User: Which surface of the molybdopterin synthase sulfur carrier subunit from Alphaproteobacteria does this antibody Fv cover?

Target: MKLVYFASVREAIGLSSEEFDVPQDACTVGDLVVRISARSEDHARALHDLPRLRFALDQNMATADTPLLGAQELAIFPPVTGG

Starting Fv: VH: EVQLVESGGGLVQPGGSLRLSCAASGFTFSFSAMNWVRQAPGKGLEWVGEIKLKLNSYTTHYAESVKGRFTISRDDSKNSLYLQMNSLKTEDTAVYYCARIDLTLENPFSSGWGFDPWGQGTTVTVSS VL: DIVMTQTPLSLSVTPGQPASISCKSSQSLLNEYGGTDLNWVLQKPGQSPQRLIYEVSKRDSGVPDRFSGSGSGTDFTLKISRVEAEDVGVYYCMQLVSLTTFGQGTKLEIK

Predicted structure:
Amino acid sequence: MKLVYFASVREAIGLSSEEFDVPQDACTVGDLVVRISARSEDHARALHDLPRLRFALDQNMATADTPLLGAQELAIFPPVTGG
Amino acid sequence: EVQLVESGGGLVQPGGSLRLSCAASGFTFSFSAMNWVRQAPGKGLEWVGEIKLKLNSYTTHYAESVKGRFTISRDDSKNSLYLQMNSLKTEDTAVYYCARIDLTLENPFSSGWGFDPWGQGTTVTVSS
Amino acid sequence: DIVMTQTPLSLSVTPGQPASISCKSSQSLLNEYGGTDLNWVLQKPGQSPQRLIYEVSKRDSGVPDRFSGSGSGTDFTLKISRVEAEDVGVYYCMQLVSLTTFGQGTKLEIK
Repeated sequence: MKLVYFASVREAIGLSSEEFDVPQDACTVGDLVVRISARSEDHARALHDLPRLRFALDQNMATADTPLLGAQELAIFPPVTGG
Repeated sequence: EVQLVESGGGLVQPGGSLRLSCAASGFTFSFSAMNWVRQAPGKGLEWVGEIKLKLNSYTTHYAESVKGRFTISRDDSKNSLYLQMNSLKTEDTAVYYCARIDLTLENPFSSGWGFDPWGQGTTVTVSS
Repeated sequence: DIVMTQTPLSLSVTPGQPASISCKSSQSLLNEYGGTDLNWVLQKPGQSPQRLIYEVSKRDSGVPDRFSGSGSGTDFTLKISRVEAEDVGVYYCMQLVSLTTFGQGTKLEIK
């Protein structure tokens, strides 16, 4: 699966995207994020506040509870403030 | 349906101990930060403490009034939150609520948090 | 500790009349994402507290549009344009930017 990072998440991880092998037992976006956060100290720090993170799964808005269901791309970004 | 149910309240003497439980259902408990809030008889709401997620190493924070006496823990496999209360004082007499921090995900421009839902509460009475 | 100060502590309102509750914080409630972590919570008689308004002005699901929240920085207001009998209870402001603290509560009653 392709992971795409935006804004402060991208800056903290130091990558705009990367490939990630989805673990067999990861069923939801949140399951996957927990596994991504274990990759390095930078990943852990960037993803530390799971409830505030925003997700898009194959360019559709998703939540931590959204099933992965063979999706090809996960975007992870911070909340967008309206002003 | 998202639900929180507290249990374990009762009557205890000063200096005693009591353990409260909060059973969660209808959401993925492991993705939610959890809180305890109490309300003494005829008084307002007082935050007791919080516990964060596994990816935050289950970090906890406490109100100064309970620090060192109360311990919050969680068991994600049982969808359960706990409050261990030691060295109880009469001023700890209250209804104890558990509450979930979550965001409404229908609005991607929101960055604000709130307590939703709250449990029904369980009553702790500390009296000699 | 961020201190939350509510005024008034008690309101008695004729049905159909407006009500206004002020909440002041000792520090800014701006979070790291540029939002403001100020909520209003209602506790109706004999019930658990329930979220009414989050992020200053955003109504929770099922909250009537006669409730409105406003403010910025350290000064916040909850307004009810026309008070109804079902609105009785205690209203708390609360902050979640640095731990959590509540205002003292404002008891709303019907005259």

Advisor: It centres on the target's largely helical stretch from His48 to Arg52. Target Gly30, Ala64 and Asp65 extend the patch, as do Arg54 and the loop around Pro79. All structures and binding outcomes here are computational estimates, and none has been measured. Numbering is sequential along each chain and follows no antibody scheme.

User: What does heavy-chain L53N do?

Advisor: Leu53, in CDR-H2, rests against target Leu50 and Pro51. The mutant ranks worse than the parent, meaning the best design so far. It yields no reliable pose, but a polar amide probably suits that nonpolar surface poorly.

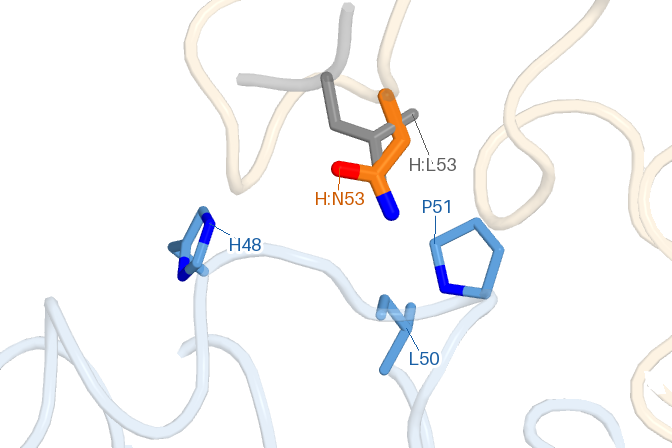
Heavy-chain L53N, with the old side chain gray, the new one orange, and target His48, Leu50 and Pro51 blue. These views use one predicted model apiece and draw its polar contacts as dashes; only those that persist from model to model count as bonds in the text.

User: And heavy-chain F31Y?

Advisor: Phe31, in CDR-H1, lies against target Gly30, Leu50 and Ala64. Tyrosine ranks worse. Its placement is uncertain, though the added hydroxyl may be hard to accommodate there.

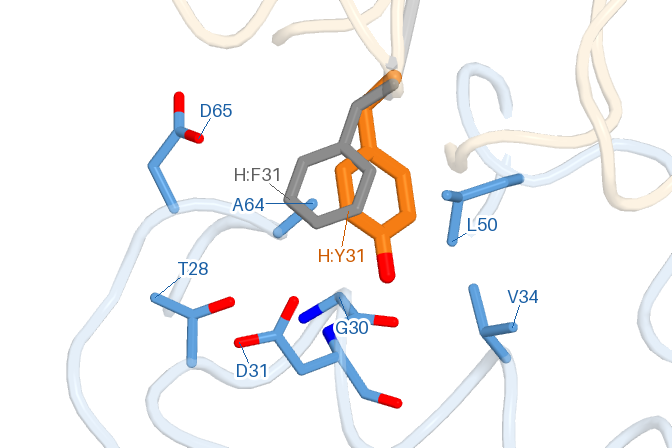
Heavy-chain F31Y overlaid on the parent's pose, near target Gly30, Leu50 and Ala64.

User: What about heavy-chain L55A?

Advisor: Leu55 of CDR-H2 also touches target Leu50. With alanine, the design ranks worse. The complex is not confidently modelled, but a lone methyl presumably covers less of that leucine.

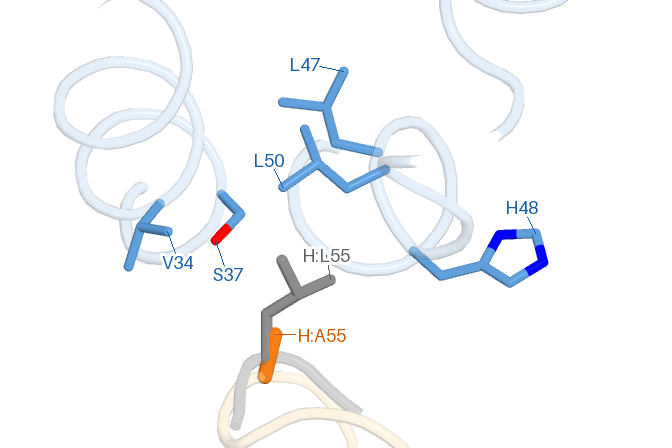
Heavy-chain L55A on the parent's pose, with target Val34, His48 and Leu50.

User: How does heavy-chain F31N fare?

Advisor: This change removes the ring that meets target Gly30, Leu50 and Ala64, and it ranks worse. No dependable pose emerges; a small polar group is likely a poor replacement for that packing.

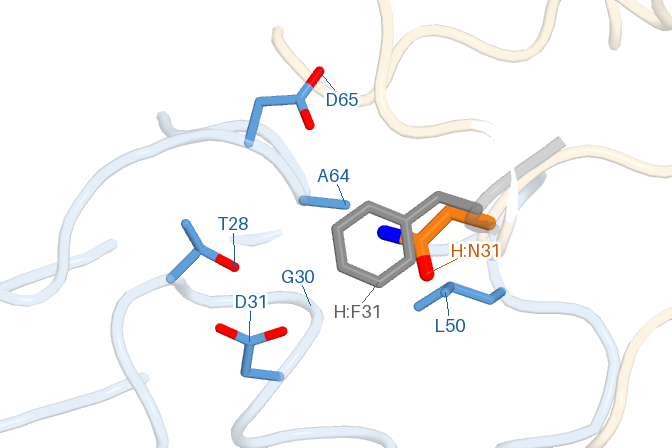
Heavy-chain F31N on the parent's pose, beside target Gly30, Leu50 and Ala64.

User: And heavy-chain F31R?

Advisor: The same ring over target Leu50 gives way to a flexible, charged chain. This too ranks worse, with no trustworthy contacts. Taken with tyrosine and asparagine, it suggests the site prefers a wholly nonpolar side chain.

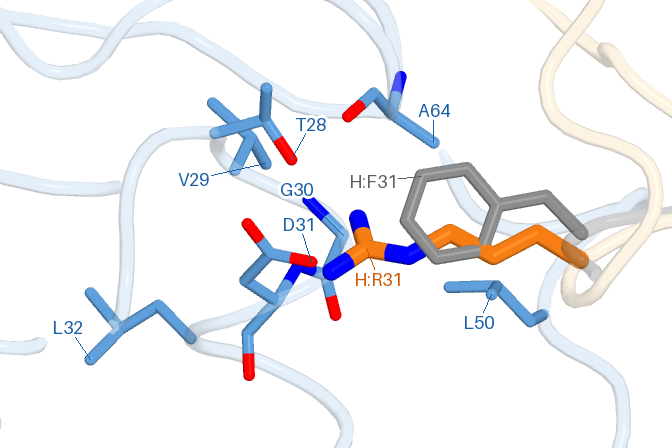
Heavy-chain F31R on the parent's pose, near target Gly30, Asp31 and Leu50.

User: What happens with heavy-chain G112A?

Advisor: Gly112, in CDR-H3, has no consistent contact with the target. Alanine ranks worse and leaves the pose uncertain. Contacts don't explain this, though the loop may need glycine's backbone freedom.

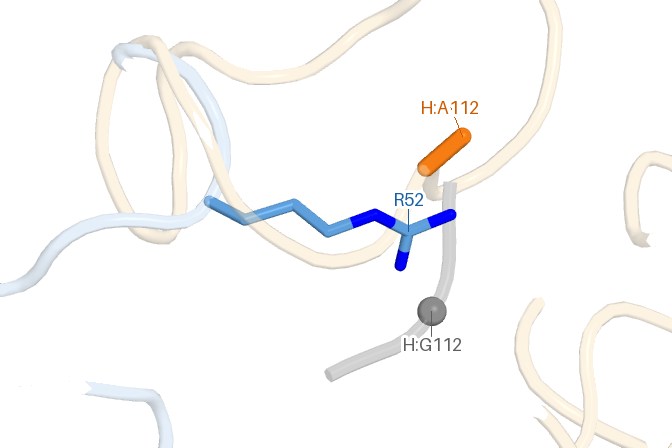
Heavy-chain G112A on the parent's pose, with target Arg52.

User: What about heavy-chain N56S?

Advisor: Asn56, in CDR-H2, hydrogen-bonds to the backbone of target His48. The mutant ranks worse. Without a reliable pose, the fate of that bond is unclear, but the shorter side chain may fit less well.

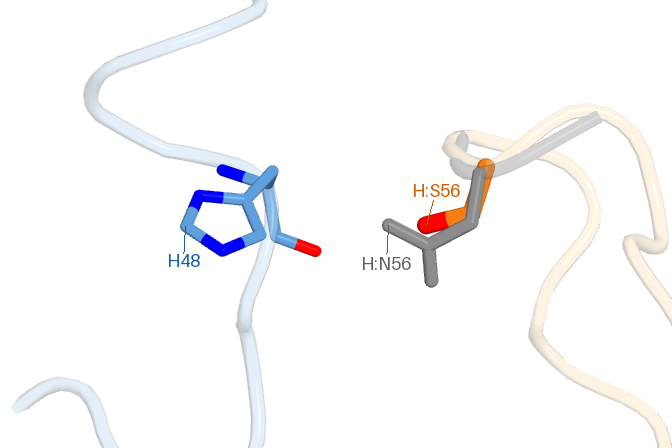
Heavy-chain N56S on the parent's pose, beside target His48.

User: And heavy-chain G112Q?

Advisor: Again the glycine has no lasting target contact to lose. Glutamine ranks worse and cannot be placed with confidence. Since alanine also falls behind, the loop may have little tolerance for a side chain here.

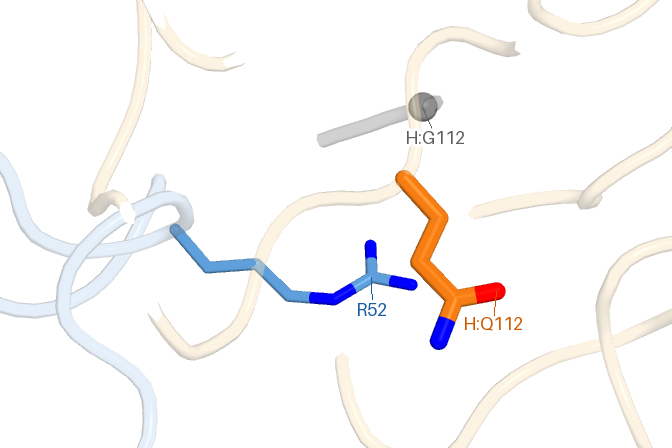
Heavy-chain G112Q on the parent's pose, near target Arg52.

User: What does heavy-chain S30R do?

Advisor: Ser30, in CDR-H1, makes no persistent target contact. This mutant ranks far better and becomes the parent. Arg30 forms a salt bridge with target Asp31, and heavy-chain Phe31 now touches that aspartate too, although heavy-chain Ser111 loses its backbone hydrogen bond to target Arg52. The gain likely comes from a long, positive side chain reaching an acid that serine cannot.

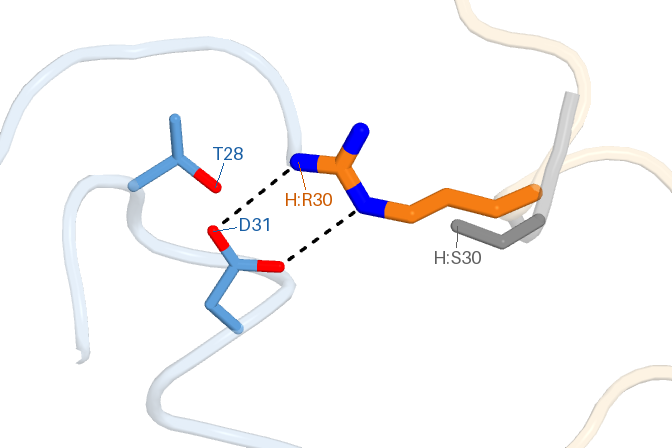
Heavy-chain S30R with target Thr28 and Asp31.

User: How does heavy-chain N56S fare on this parent?

Advisor: Asn56 still bonds to the backbone of target His48. Here serine ranks far worse. It makes a hydrogen bond to that backbone as well, so the contacts alone don't account for the drop; asparagine's particular reach and geometry may matter.

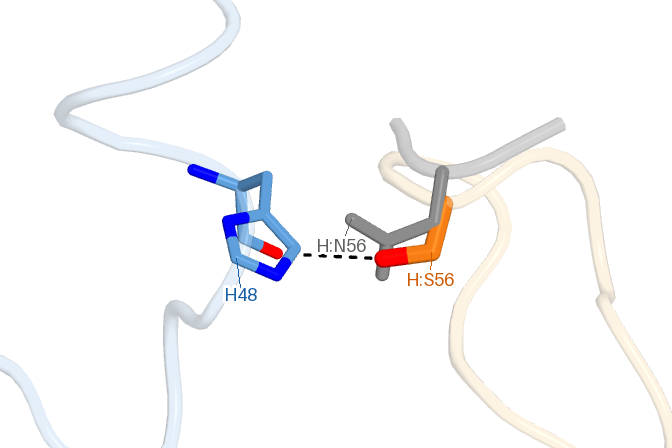
Heavy-chain N56S beside target His48.

User: And heavy-chain A33Y?

Advisor: Ala33, in CDR-H1, only grazes target Pro51. Tyrosine ranks better and is carried forward with Arg30. It lies against Pro51 and hydrogen-bonds to target Asp49, so it probably fills spare room while giving the acid a polar partner.

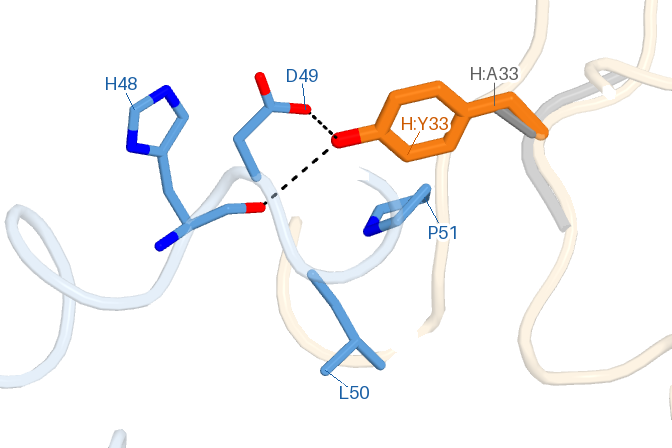
Heavy-chain A33Y with target Asp49 and Pro51.

User: What about heavy-chain N56L?

Advisor: This replaces the amide bonded to the backbone of target His48, and the design ranks far worse. Leucine touches His48, but its side chain cannot hydrogen-bond, and heavy-chain Phe31 loses contact with target Asp31. Similar size is apparently not enough.

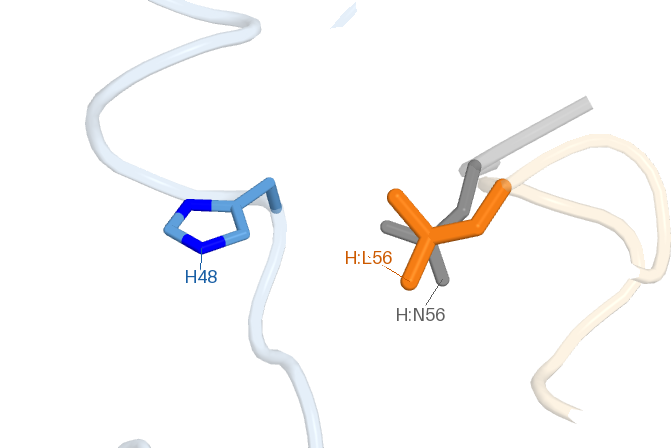
Heavy-chain N56L next to target His48.

User: What happens with light-chain G34T?

Advisor: Gly34, in CDR-L1, just brushes target Thr81. The mutant ranks worse. Thr34 meets target Arg52, while light-chain Tyr33 loses its packing against target Arg52, Pro78 and Pro79. The branched side chain seems to displace a more useful neighbour.

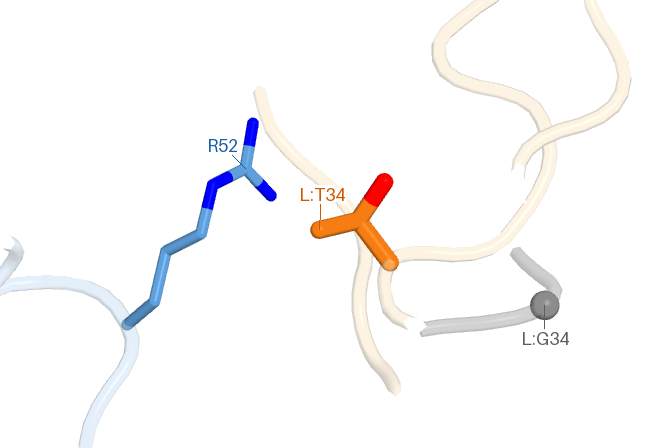
Light-chain G34T near target Arg52, with the parent overlaid on the mutant's pose.

User: And heavy-chain S111A?

Advisor: In this parent, Ser111 of CDR-H3 has only glancing contact with target Arg52 and Arg54. Alanine ranks about the same and is not kept. It gains a backbone hydrogen bond to Arg52 and contact with target Pro79 to no evident benefit, and the serine hydroxyl appears dispensable.

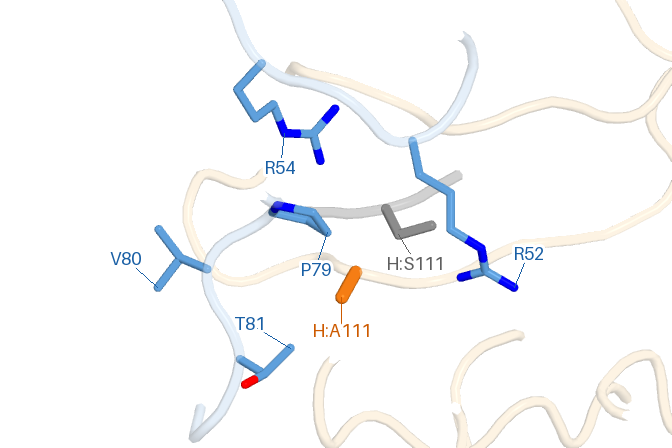
Heavy-chain S111A with target Arg52, Arg54 and Pro79.

User: How does heavy-chain N56M do?

Advisor: Asparagine's bond to the target His48 backbone is again at stake. Methionine ranks far worse, and it merely rests against His48. Together, serine, leucine and methionine suggest that this spot needs both the polarity and the shape of asparagine.

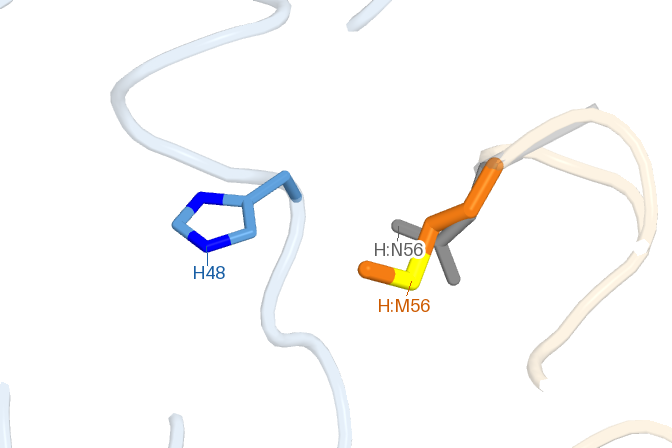
Heavy-chain N56M beside target His48.

User: What about heavy-chain W113L?

Advisor: Trp113, in CDR-H3, covers target Pro51 and Arg52. The mutant ranks roughly level with the parent, so tryptophan stays. Leucine touches both residues, although heavy-chain Leu53 loses contact with Pro51. A smaller hydrophobic side chain seems sufficient.

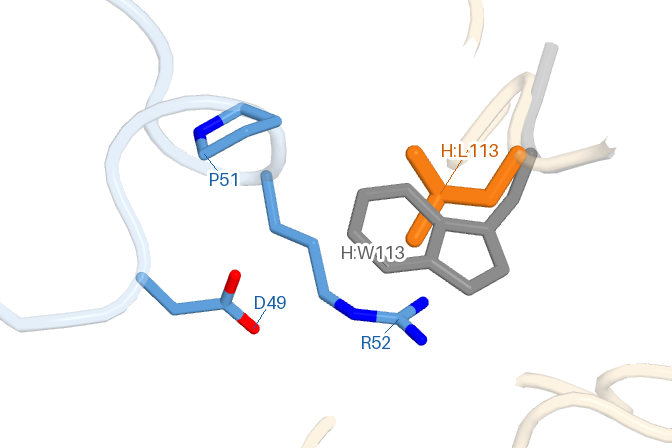
Heavy-chain W113L with target Asp49, Pro51 and Arg52.

User: And heavy-chain S110T?

Advisor: Ser110, in CDR-H3, makes a backbone hydrogen bond to target Arg54. The ranking is essentially unchanged, and serine remains. Threonine keeps the bond, as expected of an interaction made through the main chain.

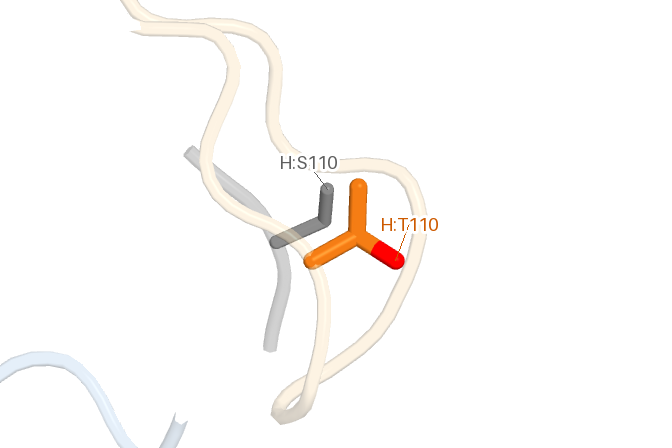
Heavy-chain S110T, with no target residue near enough to be drawn.

User: What does heavy-chain L103D do?

Advisor: Leu103, in CDR-H3, sits against target Pro51. Aspartate ranks better and is kept. It scarcely reaches Pro51 and gains no salt bridge, so the contacts leave the improvement unexplained. A negative charge might suit the region around target Arg52 and Arg54, but that is conjecture.

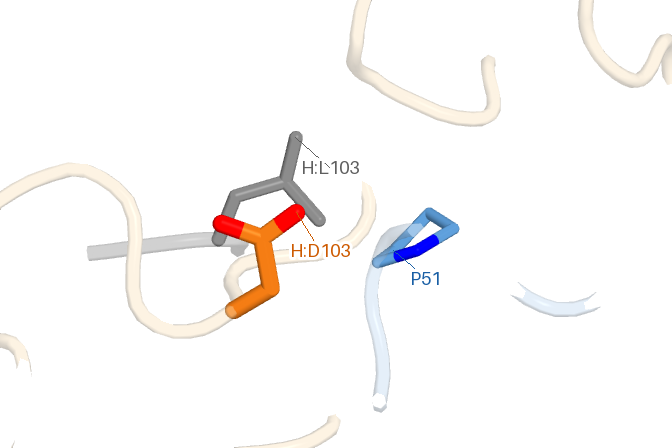
Heavy-chain L103D near target Pro51.

User: Which design is best overall?

Advisor: The one combining heavy-chain S30R, A33Y and L103D. It ranks far better than the start, and its interface is predicted with confidence. In that model, heavy-chain Thr104 touches target Arg54, while heavy-chain Pro108 and Phe109 lie on the target loop around Met61.

Its sequence: VH: EVQLVESGGGLVQPGGSLRLSCAASGFTFRFSYMNWVRQAPGKGLEWVGEIKLKLNSYTTHYAESVKGRFTISRDDSKNSLYLQMNSLKTEDTAVYYCARIDDTLENPFSSGWGFDPWGQGTTVTVSS VL: DIVMTQTPLSLSVTPGQPASISCKSSQSLLNEYGGTDLNWVLQKPGQSPQRLIYEVSKRDSGVPDRFSGSGSGTDFTLKISRVEAEDVGVYYCMQLVSLTTFGQGTKLEIK

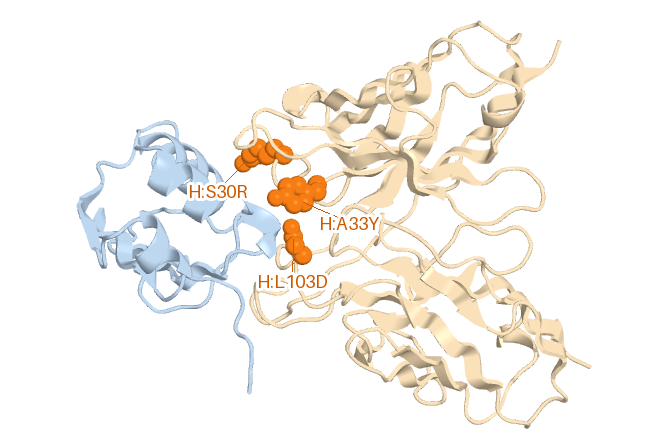
The whole final complex, with the target pale blue, the binder pale orange and side chains that differ from the start as orange spheres.

User: So what does this target want from a binder?

Advisor: The predictions favour nonpolar cover around target Leu50 and Pro51, supplied by heavy-chain Phe31, Leu53 and Leu55. Around that core, they favour well-matched polar partners on the heavy chain: arginine at 30 for target Asp31, tyrosine at 33 for target Asp49 and Pro51, and asparagine at 56 for the target His48 backbone. Aspartate is preferred to leucine at heavy-chain 103, for unclear reasons. Target Arg52 is met by the ring of light-chain Tyr33 and a salt bridge from light-chain Asp37, though neither is varied here.

Heavy-chain 110, 111 and 113 tolerate threonine, alanine and leucine respectively. The predictions argue against adding polarity at heavy-chain 31 or 53, trimming heavy-chain Leu55, replacing heavy-chain Asn56, or putting side chains on heavy-chain Gly112 or light-chain Gly34, however little those glycines touch the target.